Fitting a nanobody to a Nocardia cupin

A surface that mixes charged side chains, exposed backbone and hydrophobic patches poses a chemical problem: a binder must cover the greasy parts while compensating the polar groups it takes away from water. Here that surface belongs to a cupin domain-containing protein from Nocardia, and the binder is a nanobody. All structures and binding outcomes here are predicted, not measured.

Target sequence: MKENLMYLEPKQAKVIFPPDIFTGLGWIDFIYRGRELSQARLNTLLFSPGSRTAWHCIGLGQTLHVTEGSGLVVARDEFVIPVRTGDTVRISPGEEYWQGAMPDSFVSMLALWEGDEVVVGEHIPDAEYAAAVSVARRLPAG

Starting nanobody: QVQLVESGGGLVQVGGSLRLSCVVSGSISNLFWVGWYRQAPGKRREMVADIWGEWDDYYAGSVKGRFTISRDNAKKTSYLQMNNVKPEDTGVYYCRLEWFMPYWGQGTQVTVSS

Numbering is sequential along each chain, without an antibody scheme. Substitutions are always in the nanobody, and each candidate is built on and compared with the running best, initially the starting design.

The first candidate is Tyr58Leu, and predicted binding is reduced. In CDR2, Tyr58 rests against target Arg35 and Glu36 and hydrogen-bonds to the glutamate. Leucine only grazes Arg35, suggesting that this polar patch suits the reach and hydroxyl of tyrosine.

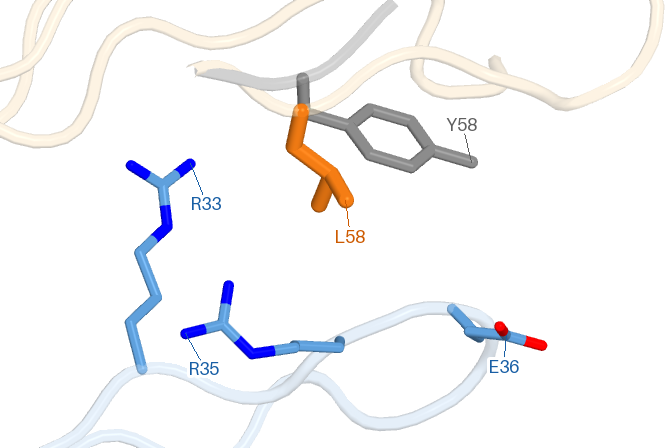
Tyr58Leu beside target Arg33, Arg35 and Glu36, with the old side chain gray, the new one orange and target residues blue. Only one of the repeated predictions is pictured each time, with dashes for its possible hydrogen bonds; the discussion ignores those that don't recur across predictions.

With Ser27Ala + Phe32Tyr + Trp55Tyr + Tyr103Phe, predicted binding is reduced. Tyr32 in CDR1 keeps target Val15 and Phe30 and adds a hydrogen bond to Gln12. However, positions 27, 55 and 103 let go of target Pro19, Pro10 and Ile21, respectively, and these scattered losses may outweigh the gain.

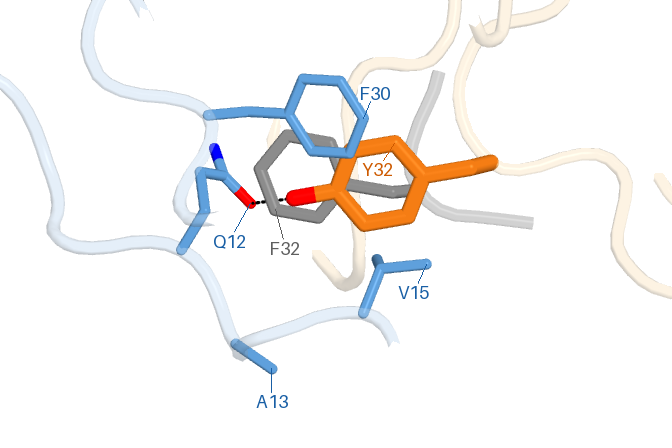
Phe32Tyr with target Gln12, Ala13, Val15 and Phe30.

Ser29Asp + Asp50Gly + Tyr58Ser + Tyr103Val sharply reduces predicted binding. No reliable pose emerges, so new contacts cannot be read. Removing both Asp50, which pairs with target Arg33, and the Tyr58 ring plausibly undermines CDR2.

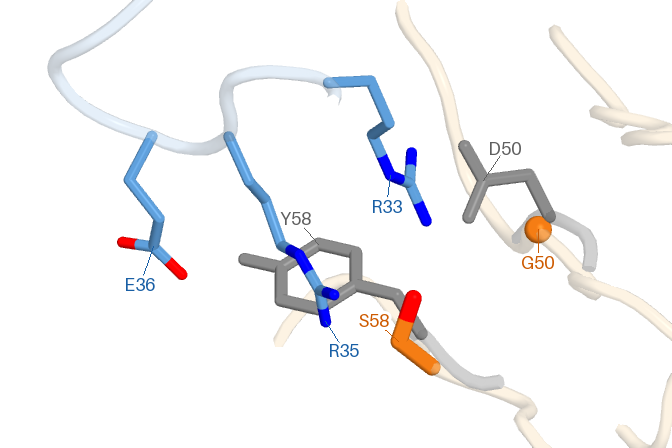
Tyr58Ser and Asp50Gly near target Arg33, Arg35 and Glu36, with the variant laid onto the earlier design's pose.

Phe100Tyr improves predicted binding and becomes the running best. In CDR3, the phenylalanine already lies against target Ile21, Phe22 and His56. Tyrosine keeps these, reaches Leu45 and Trp113, and hydrogen-bonds to His56, Gln62 and Gln99. The pocket appears to have a hydrophobic lining with polar groups placed to receive a hydroxyl.

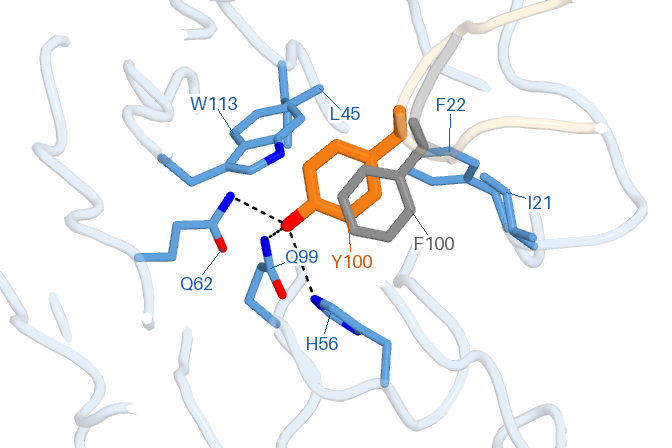
Phe100Tyr among target Ile21, Phe22, Leu45, His56, Gln62, Gln99 and Trp113.

Ser27Ile leaves predicted binding essentially unchanged and is not kept. Serine touches target Pro19, while isoleucine finds no lasting partner, so this CDR1 contact seems dispensable.

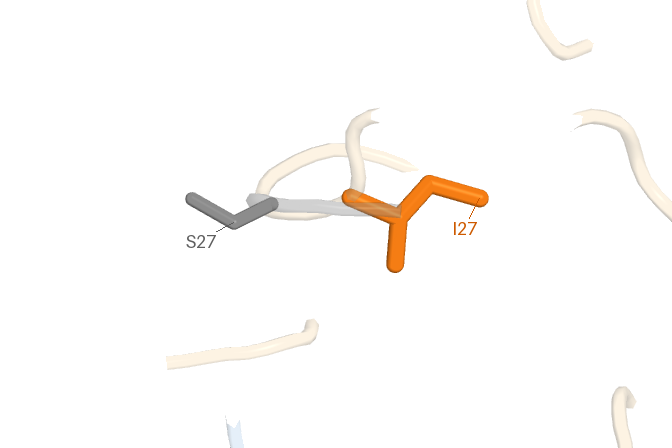
Ser27Ile, with the old binder laid onto the new pose and no target residue close enough to draw.

For Ser29Asn + Phe32Val + Trp33Tyr + Trp99Ile, predicted binding is improved, and all are carried forward. Where serine merely brushed the target, Asn29 hydrogen-bonds to the backbone of Lys14 and Ile16, and neighboring Asn30 also engages Lys14. Tyr33 hydrogen-bonds to target Arg33. The smaller Val32 and Ile99 give up target Val15 but still cover Phe30. The backbone bonds are an attractive explanation, though no substitution is isolated here.

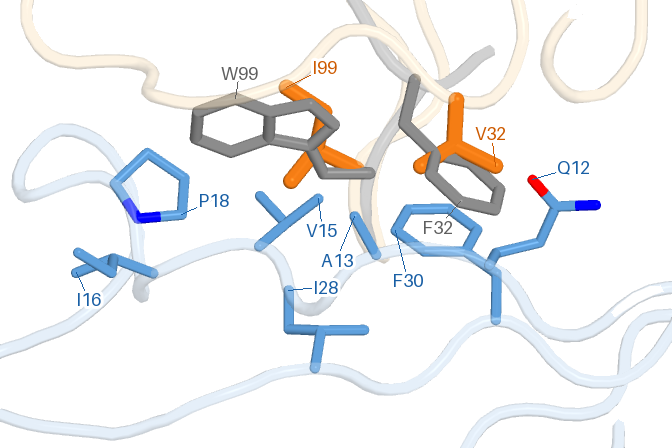
Trp99Ile and Phe32Val with target Gln12, Ala13, Val15, Ile16, Pro18, Ile28 and Phe30.

Tyr33Arg + Arg96His + Ile99Asn + Met101Ser reduces predicted binding. The new arginine faces like charges in target Arg33 and Arg35, and His96 lacks the old salt bridge to target Asp116. Asn99 loses target Phe30, while Ser101 hardly reaches Ile21, Val118 and Val120, which methionine covered. Both repulsion and poorer packing probably contribute.

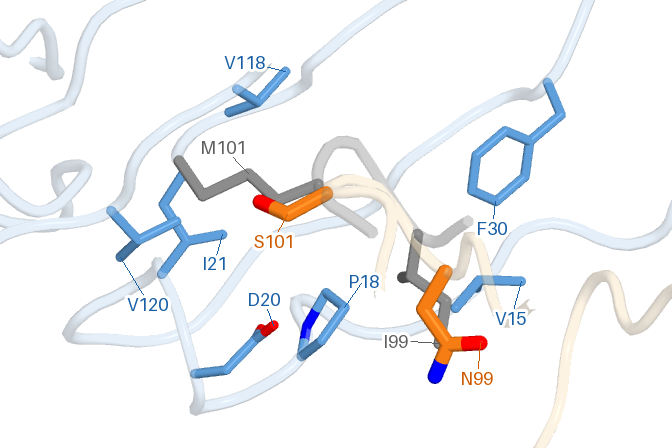
Met101Ser and Ile99Asn near target Val15, Pro18, Asp20, Ile21, Phe30, Val118 and Val120.

Next, Val32Gly + Gly53Tyr + Asp57Glu + Tyr100Asn also reduces predicted binding. Tyr53 gains a hydrogen bond to the target's Pro10 backbone, and Glu57 stays peripheral, but Gly32 loosens from target Gln12 and Phe30. Asn100 bonds to target Asn43 and touches Leu45, probably a poor exchange for the tyrosine's ring and hydrogen-bond network.

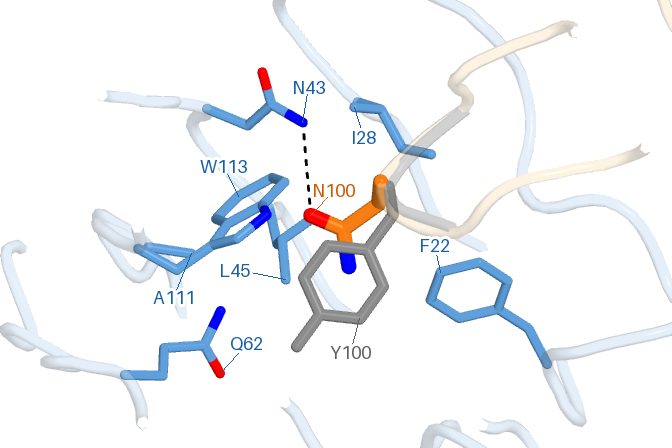
Tyr100Asn among target Phe22, Ile28, Asn43, Leu45, Gln62, Ala111 and Trp113.

Ile51Ala + Gly53Lys + Tyr100Lys + Tyr103Gly leaves predicted binding greatly reduced. The pose shifts, Lys100 only skims target Ile21, and Gly103 lacks the hydrogen bond that Tyr103 makes to target Asp20 in the running best. Positions 51 and 53 had little contact to lose, so the vacated pocket is a likely cause.

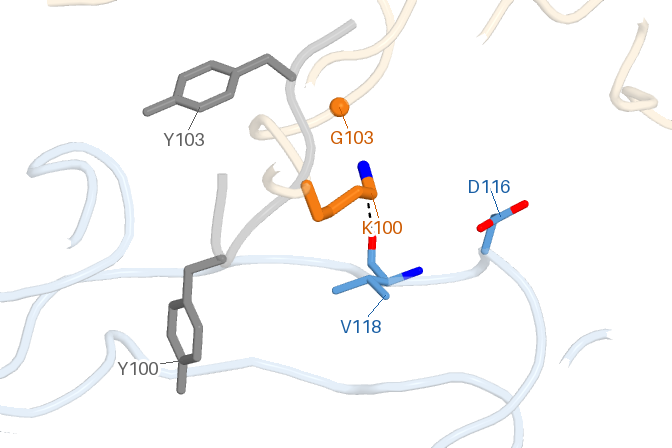
Tyr100Lys and Tyr103Gly with target Asp116 and Val118, the old binder laid onto the new pose.

With Asn30His + Arg96Gln + Tyr100Val + Tyr103Phe, predicted binding is reduced. Val100 finds hydrophobic company in target Ile21, Phe22 and Ile28 but cannot make the pocket's hydrogen bonds. His30, Gln96 and Phe103 also forfeit polar links, to target Lys14, Asp116 and Asp20 respectively. Hydrophobic contact alone seems not to compensate.

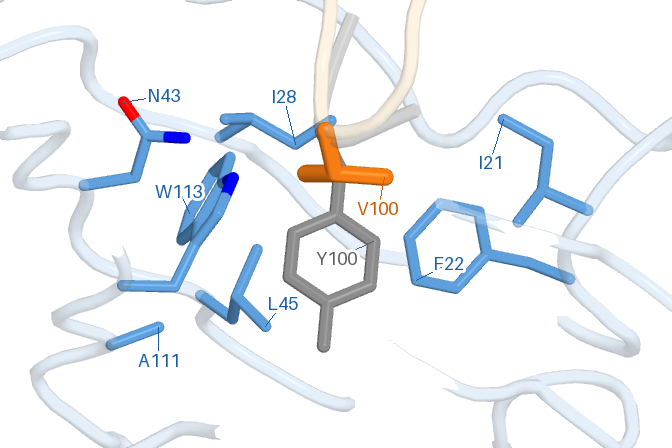
Tyr100Val among target Ile21, Phe22, Ile28, Asn43, Leu45, Ala111 and Trp113.

Asn29Lys + Glu98Phe brings a large reduction in predicted binding. Lys29 makes none of the asparagine's bonds to the target backbone. Phe98 still leans on target Arg33 but cannot replace the glutamate's salt bridges to Arg33 and Arg41, so CDR1 and CDR3 each appear to lose an anchor.

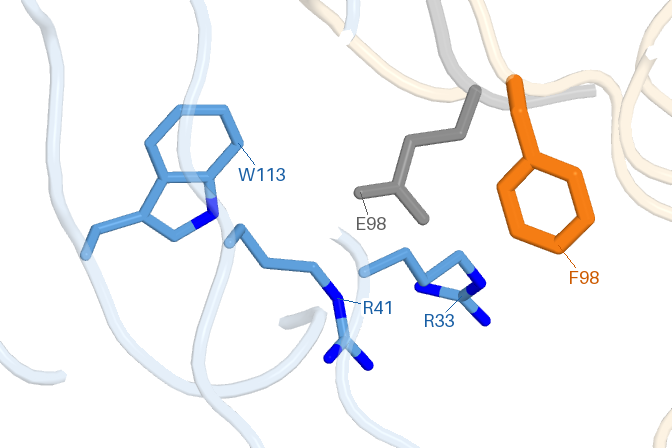
Glu98Phe beside target Arg33, Arg41 and Trp113.

After Met101Gln, predicted binding is about the same, and methionine stays. Glutamine loses target His56 but still lies along Ile21, Val118 and Val120, suggesting that length matters more here than a nonpolar tip.

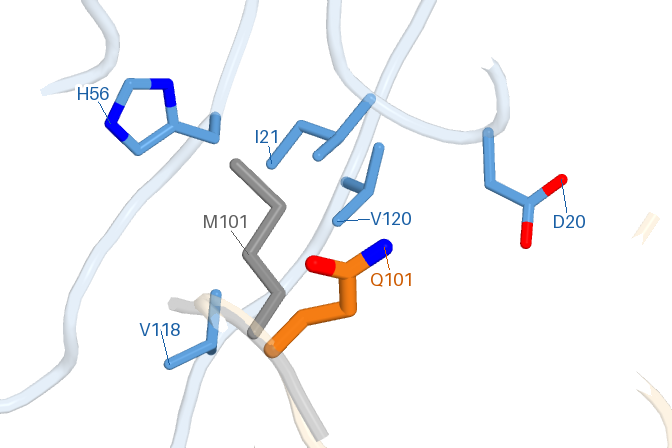
Met101Gln with target Asp20, Ile21, His56, Val118 and Val120.

Asn29Ile on its own reduces predicted binding. The hydrogen bonds to the backbone of target Lys14 and Ile16 vanish, and the binder's Asn30 disengages too. New contacts with target Asp116 do not make up the difference, which supports a real role for the asparagine's amide.

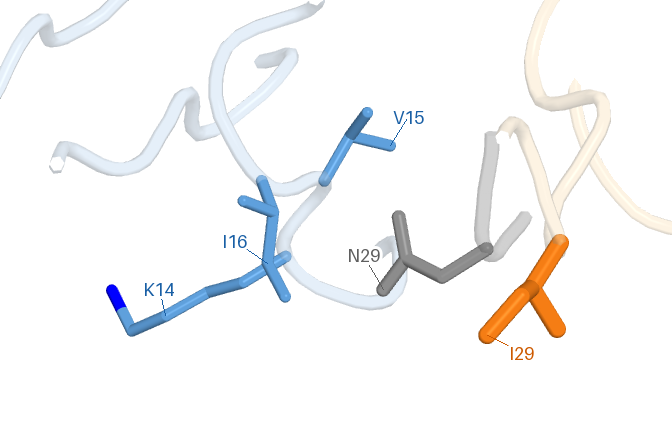
Asn29Ile beside target Lys14, Val15 and Ile16.

For Ser27Thr + Val32Gly + Tyr33Asn + Tyr103His, predicted binding is reduced. Gly32 leaves target Gln12 and Phe30, Asn33 trades the hydrogen bond to target Arg33 for contact with Phe30, and Thr27 and His103 only brush target Asp20. The unchanged Asn29 loses its backbone bonds too, suggesting that it depends on the surrounding loop.

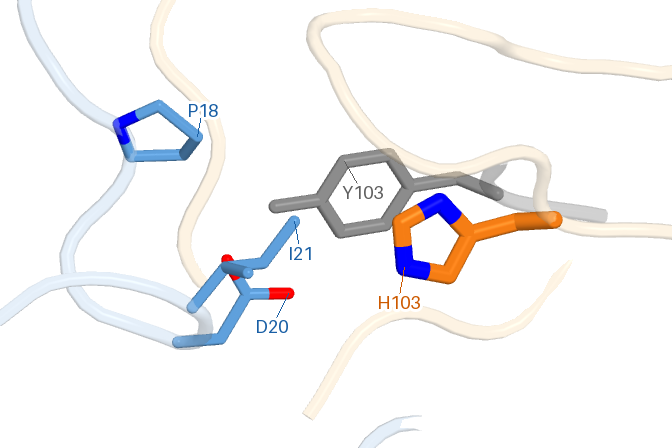
Tyr103His near target Pro18, Asp20 and Ile21.

Asp50Glu + Asp56Glu + Ile99Asp + Tyr103Met strongly reduces predicted binding. Glu50 keeps its salt bridges to target Arg33 and Arg35, but Glu56 loses its hold on Arg35, and Met103 makes no stable contact. Asp99 drops target Phe30 and puts a charge beside Pro18, a hydrophobic setting likely to suit it poorly.

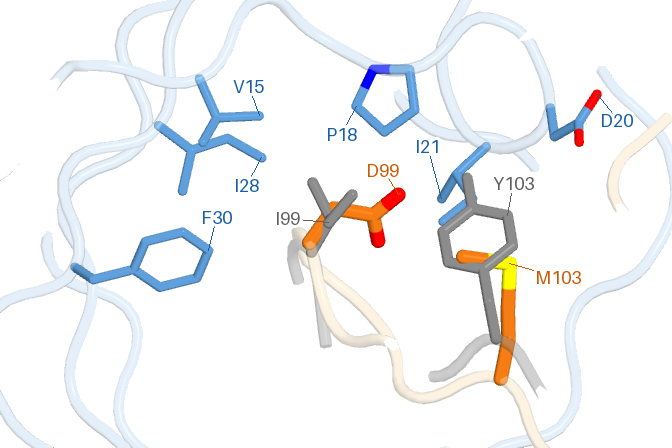
Ile99Asp and Tyr103Met with target Val15, Pro18, Asp20, Ile21, Ile28 and Phe30.

Tyr33Asp + Met101Arg improves predicted binding, giving a new running best. Asp33 replaces a hydrogen bond to target Arg33 with a salt bridge and also touches target Phe30. Arg101 keeps target Ile21 and Val118, presumably through its aliphatic stem, but loses His56 and Val120. Charge pairing is a plausible source of the gain, though neither substitution is tested alone.

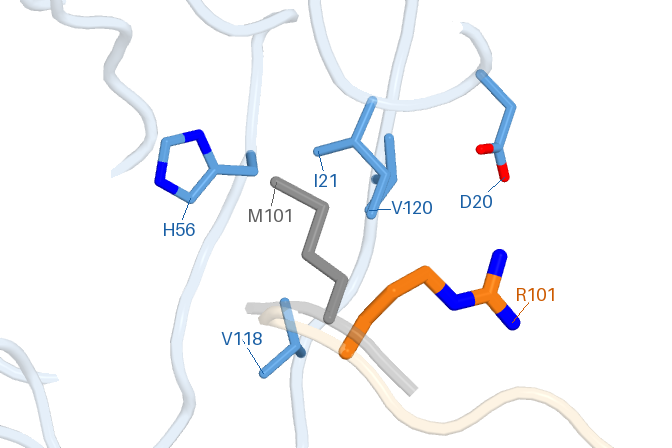
Met101Arg with target Asp20, Ile21, His56, Val118 and Val120.

With Asp33Ser + Tyr103Ser, predicted binding is heavily reduced. Ser33 retains only a hydrogen bond to target Arg33, and the binder's Arg96 again sits near that like charge. Ser103 loses target Asp20. Either loss, or both, could be responsible.

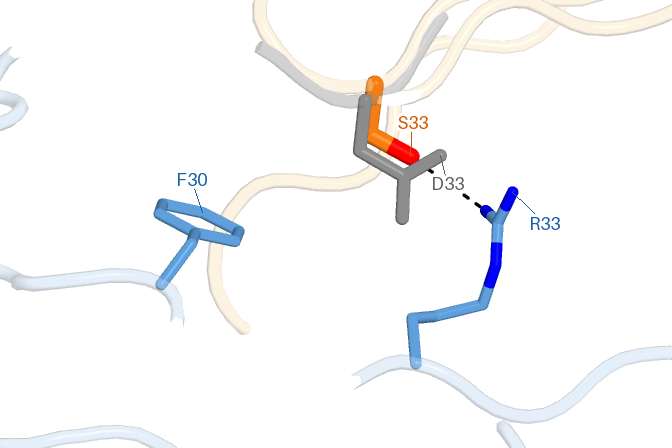
Asp33Ser beside target Phe30 and Arg33.

The best design overall is therefore the starting nanobody with Ser29Asn + Phe32Val + Trp33Asp + Trp99Ile + Phe100Tyr + Met101Arg. Its predicted binding is greatly improved over the start, with a confidently modelled interface.

Final sequence: QVQLVESGGGLVQVGGSLRLSCVVSGSINNLVDVGWYRQAPGKRREMVADIWGEWDDYYAGSVKGRFTISRDNAKKTSYLQMNNVKPEDTGVYYCRLEIYRPYWGQGTQVTVSS

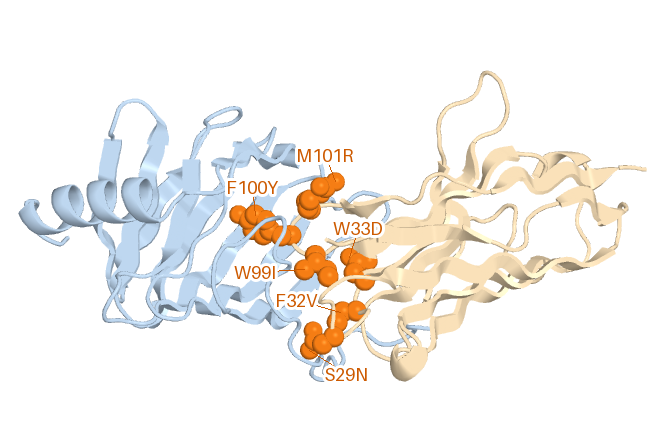
The whole final complex, with the target pale blue, the binder pale orange and side chains that differ from the start as orange spheres.

The predictions favor a binder with tyrosine at 100, filling the pocket at target Phe22, Leu45 and Trp113 while bonding to His56, Gln62 and Gln99. They also favor asparagine at 29 for the exposed target backbone, and tyrosine at 58 against target Arg35 and Glu36. These positions have the support of single substitutions.

On less direct evidence, they favor acidic residues at binder positions 33, 50, 56 and 98 facing target Arg33, Arg35 and Arg41, with Arg96 and Tyr103 meeting target Asp116 and Asp20. Compact hydrophobic side chains at 32 and 99 suit target Phe30, and a long one at 101, even if polar at the tip, suits target Ile21 and Val118. The things to avoid appear to be added positive charge facing the target's arginines, glycine at 32, polar residues at 99, and any exchange that strips away the hydrogen bonds at 29, 58, 100 or 103.